# Mutations in a minibinder against a ubiquinone biosynthesis O-methyltransferase

The binder covers a surface of the Actinomycetes ubiquinone biosynthesis O-methyltransferase where helices meet strands, with aromatic and aliphatic side chains flanked by charged ones. The 80-residue minibinder engages it mainly through its fourth helix and a loop. All structures and binding outcomes here are computed, not measured.

Target sequence: MKPGTVLDVGAGEGADAIWLAQQGWQVSAVDISQIAIDRAETAAHKASVKVQWIVADAREVSGEYDLVSAFYPVIQKNSDLFRHLCSLVKPGGTLLFVHHMPDPDKPRGHGPDFSKVMSAREALENLSPKWTIEKYEVIERGANSKHPYDELVRARKLA

Starting binder sequence: PESIEDVIDEGLSEKNEGRNPIKTHFNYFKEYGGNSNHPEVKKAKKRLAEFLRSKGYSEEEIKKVSMIVERRAIKKYALD

Co-folded model of the target and the binder:
Amino acid sequence: MKPGTVLDVGAGEGADAIWLAQQGWQVSAVDISQIAIDRAETAAHKASVKVQWIVADAREVSGEYDLVSAFYPVIQKNSDLFRHLCSLVKPGGTLLFVHHMPDPDKPRGHGPDFSKVMSAREALENLSPKWTIEKYEVIERGANSKHPYDELVRARKLA
Amino acid sequence: PESIEDVIDEGLSEKNEGRNPIKTHFNYFKEYGGNSNHPEVKKAKKRLAEFLRSKGYSEEEIKKVSMIVERRAIKKYALD
């Protein structure tokens, strides 16, 4: 994929955003934590890269991007956050969504309630026909991982 | 390298022409589509852990390095 503008959703302390900038992307990175973004800004300065840091709820982000990247987001199935993220993708742009695959055999505990959190497959199923699915992959993370499988969705919005 | 962020950045740097355990794990994880059960991925992860222990990193730090490297490999795979 040719680098352009990217929104990195849930940037944390900036490791992914900084790496994307090093790969030639024009990076905007959103996280709700001011403390995490302060650390990320220091790390970006040390790495000699420029990133636009946004301390906000992702629902408050405006604009349009060539790529919107969401890795392991906690998105409730009935929230407007997913549709908002889709709206931030330019015509001809890409949505990248990666999440832990729900395990129907895993007993529910005190962790995330997967029945209420949008999976990558559910994100795929919520895309309108104006999206082309370029990749759908089940990633085997390993038997000893608490999440043995991940799902990857790469979708392109019609130009 | 003092921080895990610095050791990852140095290991994955395009300027680093030599093979190293971080780059090796990144490349195999990406090549095998994130399949952690693949024998070559398991071997690369083990060698990475041994390398980091020899540098004095804690088991928690080693786990974080592996997680960040794997996440970047998935992202690179997805973008390619």

Each variant is compared with the baseline, the best design up to that point.

## A78L

Against the starting design, the A78L variant wins on predicted affinity. In helix 4, alanine contacts target L96 and L152; leucine contacts target F71 and L96 and keeps the backbone hydrogen bond to target R154. Fuller coverage of this hydrophobic patch probably outweighs the loss of binder E70's salt bridge to target R141. A78L is carried forward.

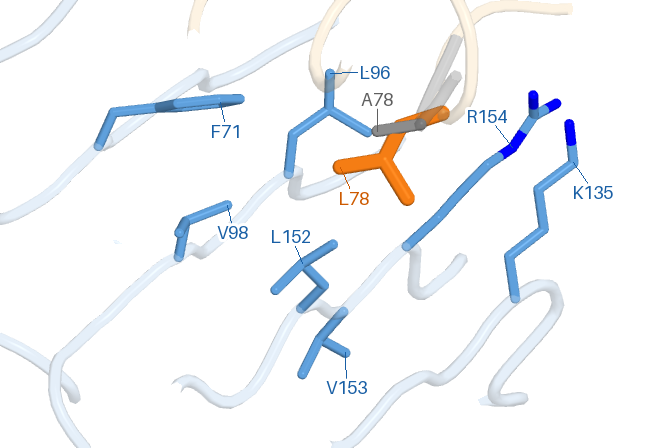
A78L, with the old side chain in gray, the new one in orange, and target residues including F71, L96 and L152 in blue. Only one of the repeated predictions is pictured each time, with dashes for its possible hydrogen bonds; the discussion ignores those that don't recur across predictions.

## R71Y

The R71Y variant is predicted to be a worse binder than the baseline. This helix 4 arginine lies against target D16 and F71, whereas tyrosine shifts to target Y72 and R141. Removing a positive charge beside the aspartate is the likely cost, and arginine stays.

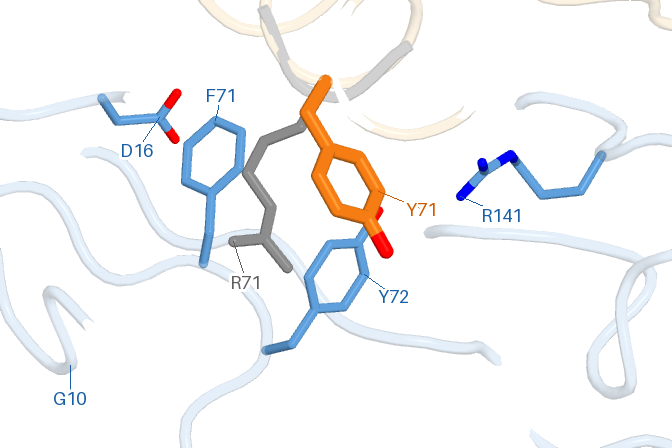
R71Y with target D16, F71, Y72 and R141.

## R72K

With R72K, the complex is expected to form less readily. Arginine, also in helix 4, makes a salt bridge with target D16 and rests on target W19. Lysine only grazes target A15 and W19, suggesting that charge alone cannot replace side-chain contact. The mutation is dropped.

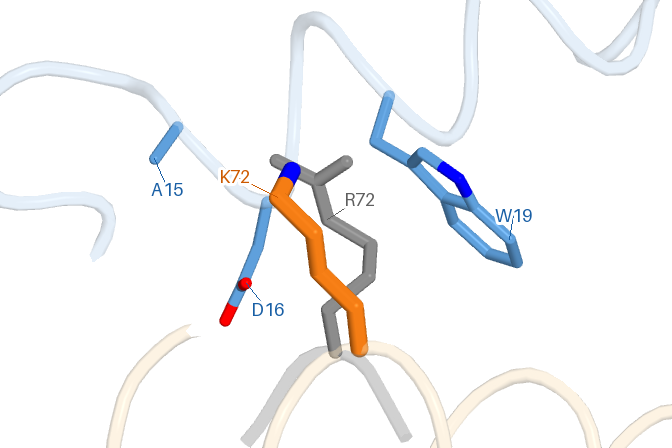
R72K with target A15, D16 and W19.

## L78W

Computed affinity following L78W turns out far lower. Tryptophan retains leucine's contacts and adds target V98, I139 and L152, but binder K75 loses its hydrogen bond to target S69, and binder L79 leaves target L96. The bulky ring may unseat its neighbors, so leucine remains.

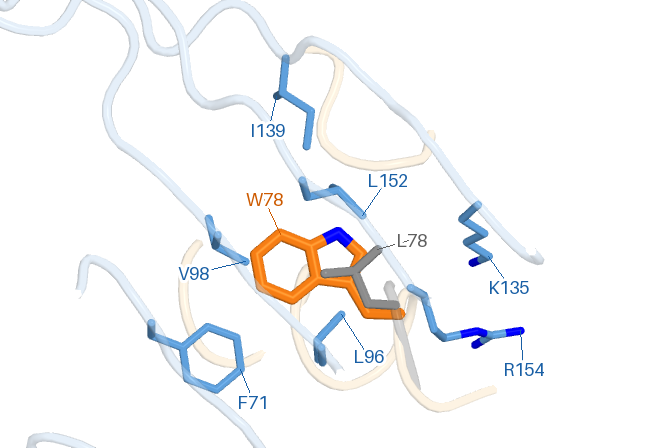
L78W with target F71, L96, V98, I139 and L152.

## E5L

Modelled engagement of the target intensifies with E5L. The helix 1 glutamate sits near the like charge of target E13, while leucine rests against target A15. Relief of repulsion and a new nonpolar contact plausibly both help. E5L joins the baseline.

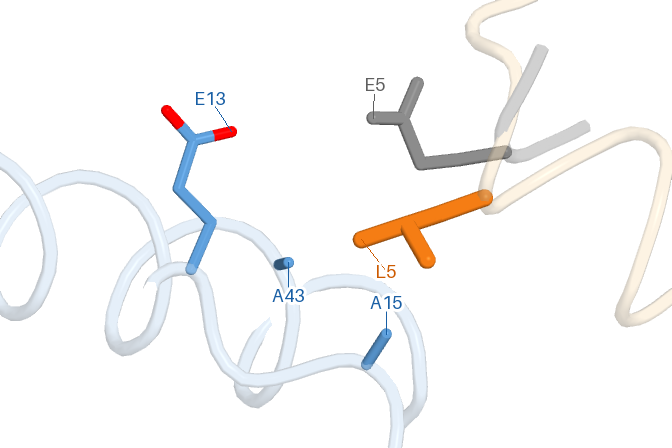
E5L with target E13, A15 and A43.

## L78D

The predicted interaction of the L78D variant loses much of the baseline's strength. In this baseline, leucine contacts target L96, K135 and L152. The variant cannot be placed reliably, so its contacts are unknown, but burying a carboxylate in a largely hydrophobic site is probably costly. Leucine is kept.

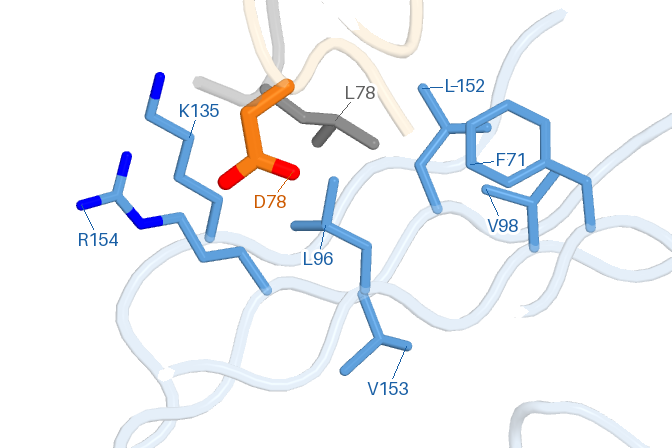
L78D laid onto the baseline's pose, with target F71, L96, K135 and L152.

## D6Y and I74R

The variant combining D6Y and I74R ties with the baseline on predicted affinity. In helix 1, tyrosine gives up aspartate's salt bridge to target K46 and finds no lasting partner. In helix 4, isoleucine contacts target F71 and L152; arginine keeps the latter, hydrogen-bonds to target Y72 and pairs with target D150. Gains and losses may cancel, but the individual effects are unresolved. Neither mutation is retained.

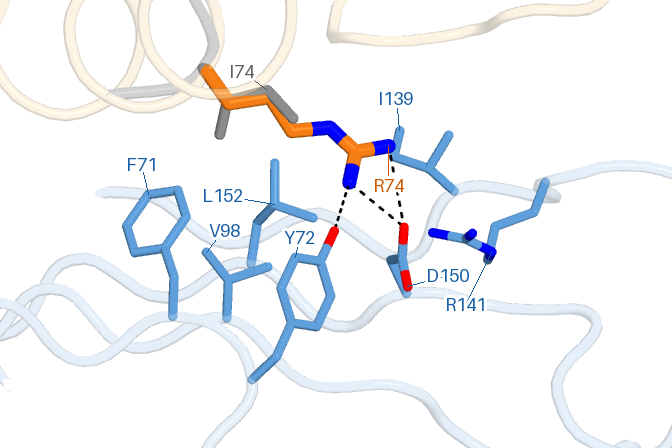
I74R with target F71, Y72, D150 and L152.

## L12M and F29Y

The variant carrying L12M and F29Y is a better predicted binder than the baseline. Binder position 12, in helix 1, has no consistent target contact with either side chain. In helix 2, phenylalanine brushes target R141, while tyrosine holds no stable contact. Elsewhere, binder I74 gains target I139 and binder E70 loses its salt bridge. The contacts do not explain the gain, and neither mutation can be credited alone. Both are carried forward.

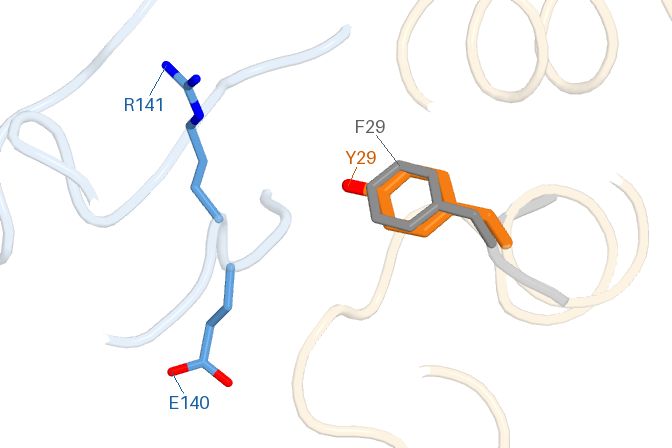
F29Y with target E140 and R141.

## Y77F

With Y77F, the complex is expected to form about as readily. This helix 4 tyrosine hydrogen-bonds to target E137. Phenylalanine instead lies against target E137 and L152, with a backbone hydrogen bond to target K135. The hydroxyl appears dispensable, but the baseline keeps tyrosine.

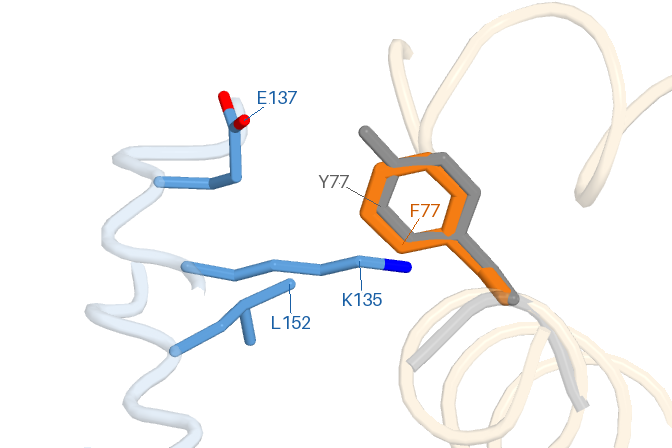
Y77F with target K135, E137 and L152.

## D6T

Predicted affinity following D6T is essentially unchanged. The salt bridge to target K46 gives way to a glancing contact, while binder Y29 gains a hydrogen bond to target R141. The ion pair may contribute little, or its loss may be offset. D6T is not adopted.

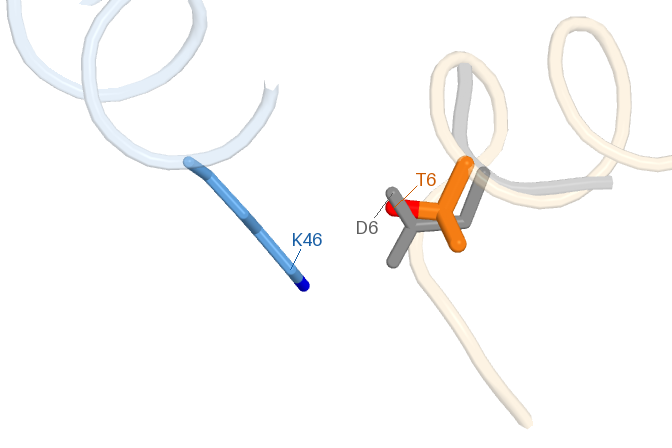
D6T with target K46.

## L79M

Modelled engagement persists at about the same level with L79M. Near the end of helix 4, both side chains contact target M1, W25 and L96. Methionine trades target L67 for L20 and loses the backbone hydrogen bond with target M1. Either hydrophobic residue seems to fit, and leucine stays.

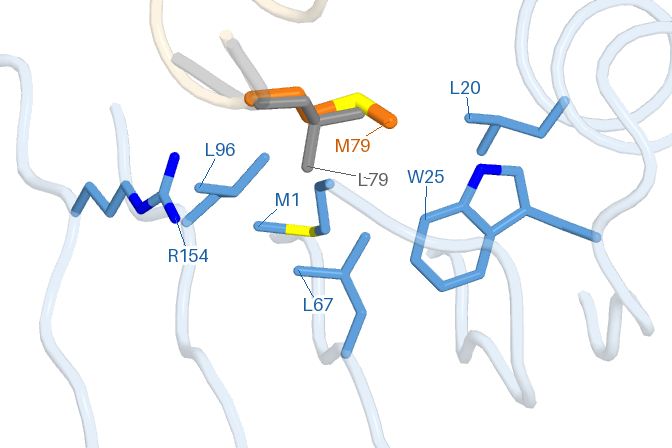
L79M with target M1, L20, W25, L67 and L96.

## S36P

The S36P variant's computed interaction roughly keeps the baseline's strength. The loop serine hydrogen-bonds to the backbone of target E140 and contacts target R141. Proline, which lacks an amide hydrogen, only skims target I139. Binder N37 now bonds to the backbone of target E140, which may compensate. Serine is retained.

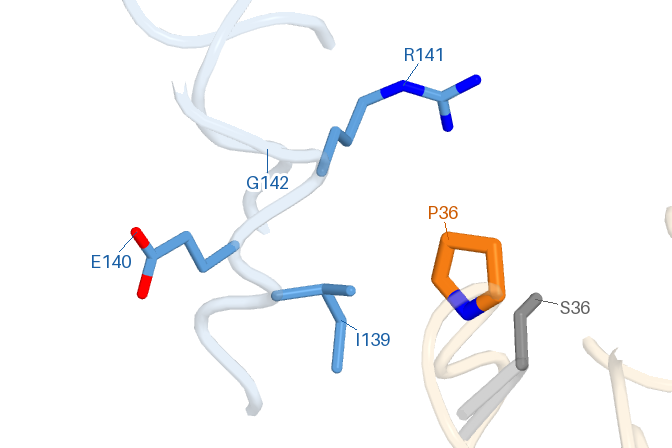
S36P with target I139, E140 and R141.

## G33A

Against the baseline, G33A ties on predicted affinity. The loop glycine makes only marginal contact with target I139, and alanine is similarly peripheral to target I139 and L152. The added methyl probably buries too little surface to matter, and the baseline stands.

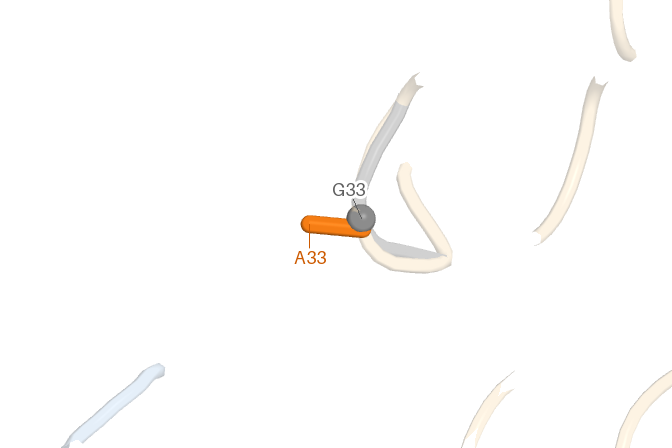
G33A, with no target residue close enough to be drawn.

## Y29D

The Y29D variant is modelled as a worse binder than the baseline. Neither residue contacts the target consistently, but binder S36 and N37 lose hydrogen bonds to target E140, and S36 comes away from target R141. A new negative charge near that glutamate may disturb the binder's loop. Tyrosine remains.

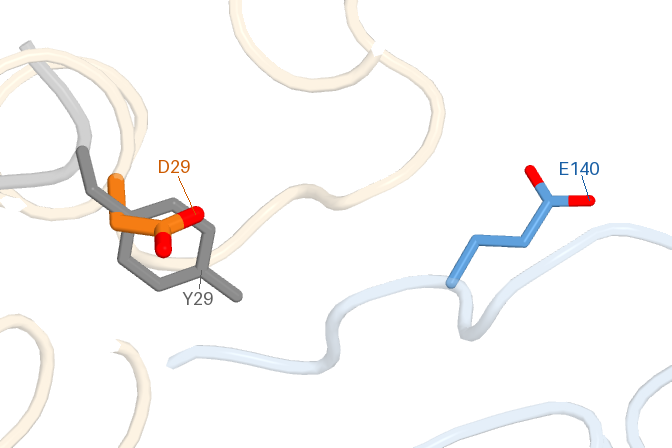
Y29D with target E140.

## R72L

With R72L, the complex is predicted to form more readily. In this baseline, arginine hydrogen-bonds to the backbone of target A15 and rests on target W19. Leucine lies against target D16 and W19, while binder Y29 and E70 gain polar contacts with target R141. Nonpolar packing beside the tryptophan appears more useful than a positive charge. R72L enters the baseline.

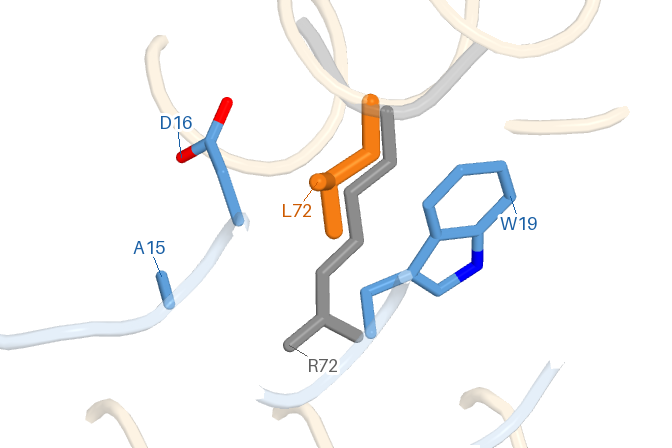
R72L with target A15, D16 and W19.

## L72K

Computed affinity following L72K is far lower. Lysine bonds to the backbone of target A15 and still touches target W19, but gives up leucine's packing against target D16, and binder E70 loses its salt bridge. Lysine thus trails both arginine and leucine here, perhaps because its compact charge is harder to strip of water. Leucine is kept.

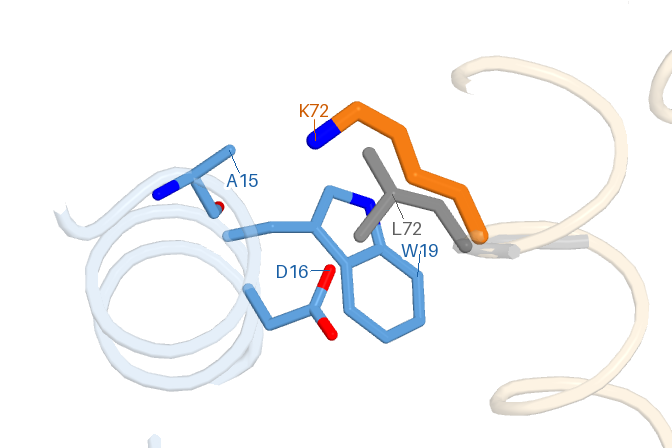
L72K with target A15, D16 and W19.

## I74V

The predicted interaction of the I74V variant keeps about the strength of the baseline. Isoleucine contacts target F71, I139 and L152, and the shorter valine loses only I139, suggesting that this contact is secondary. Isoleucine stays.

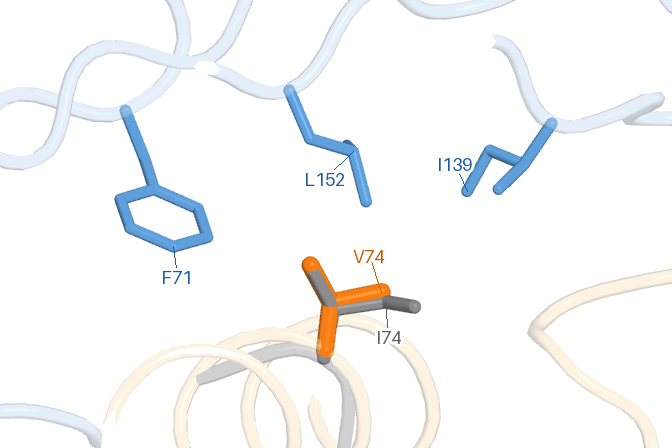
I74V with target F71, I139 and L152.

## The design with E5L, L12M, F29Y, R72L and A78L

The best design of the series carries these five mutations and is predicted to bind far better than the start, with a confidently modelled interface.

Final binder sequence: PESILDVIDEGMSEKNEGRNPIKTHFNYYKEYGGNSNHPEVKKAKKRLAEFLRSKGYSEEEIKKVSMIVERLAIKKYLLD

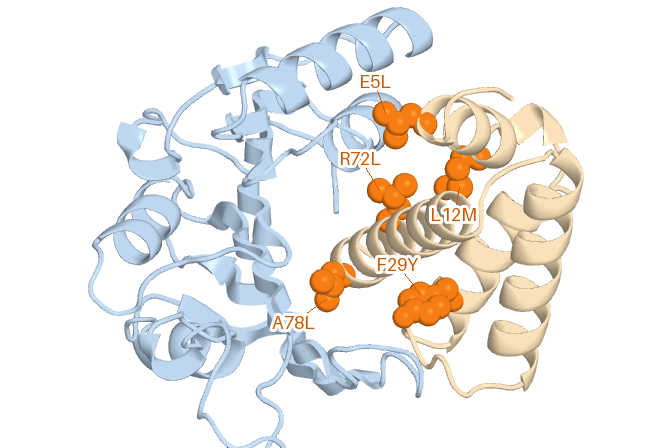
The final complex, with the target in pale blue, the binder in pale orange and side chains that differ from the start as orange spheres.

## What the target wants from a binder

The predictions favor an interface carried by helix 4, with medium-sized hydrophobic side chains at two sensitive positions: leucine at binder position 72 against target W19, and leucine at 78 against target L96 and L152. Binder positions 74, 77 and 79 are more permissive, accepting valine, phenylalanine and methionine, respectively.

Around this core, the favored models match the target's charges. Binder R71 and K75 pair with target D16, although K75 is never varied, and binder position 5 does better with leucine than with glutamate near target E13. Binder M12 and Y29 are favored as a pair. The loop at binder positions 36 and 37 hydrogen-bonds to target E140 and tolerates some rearrangement.

The predictions argue against tryptophan or aspartate at binder position 78, lysine at 72, tyrosine at 71 and aspartate at 29. Side chains of suitable size and polarity fare better than those that merely touch more of the target.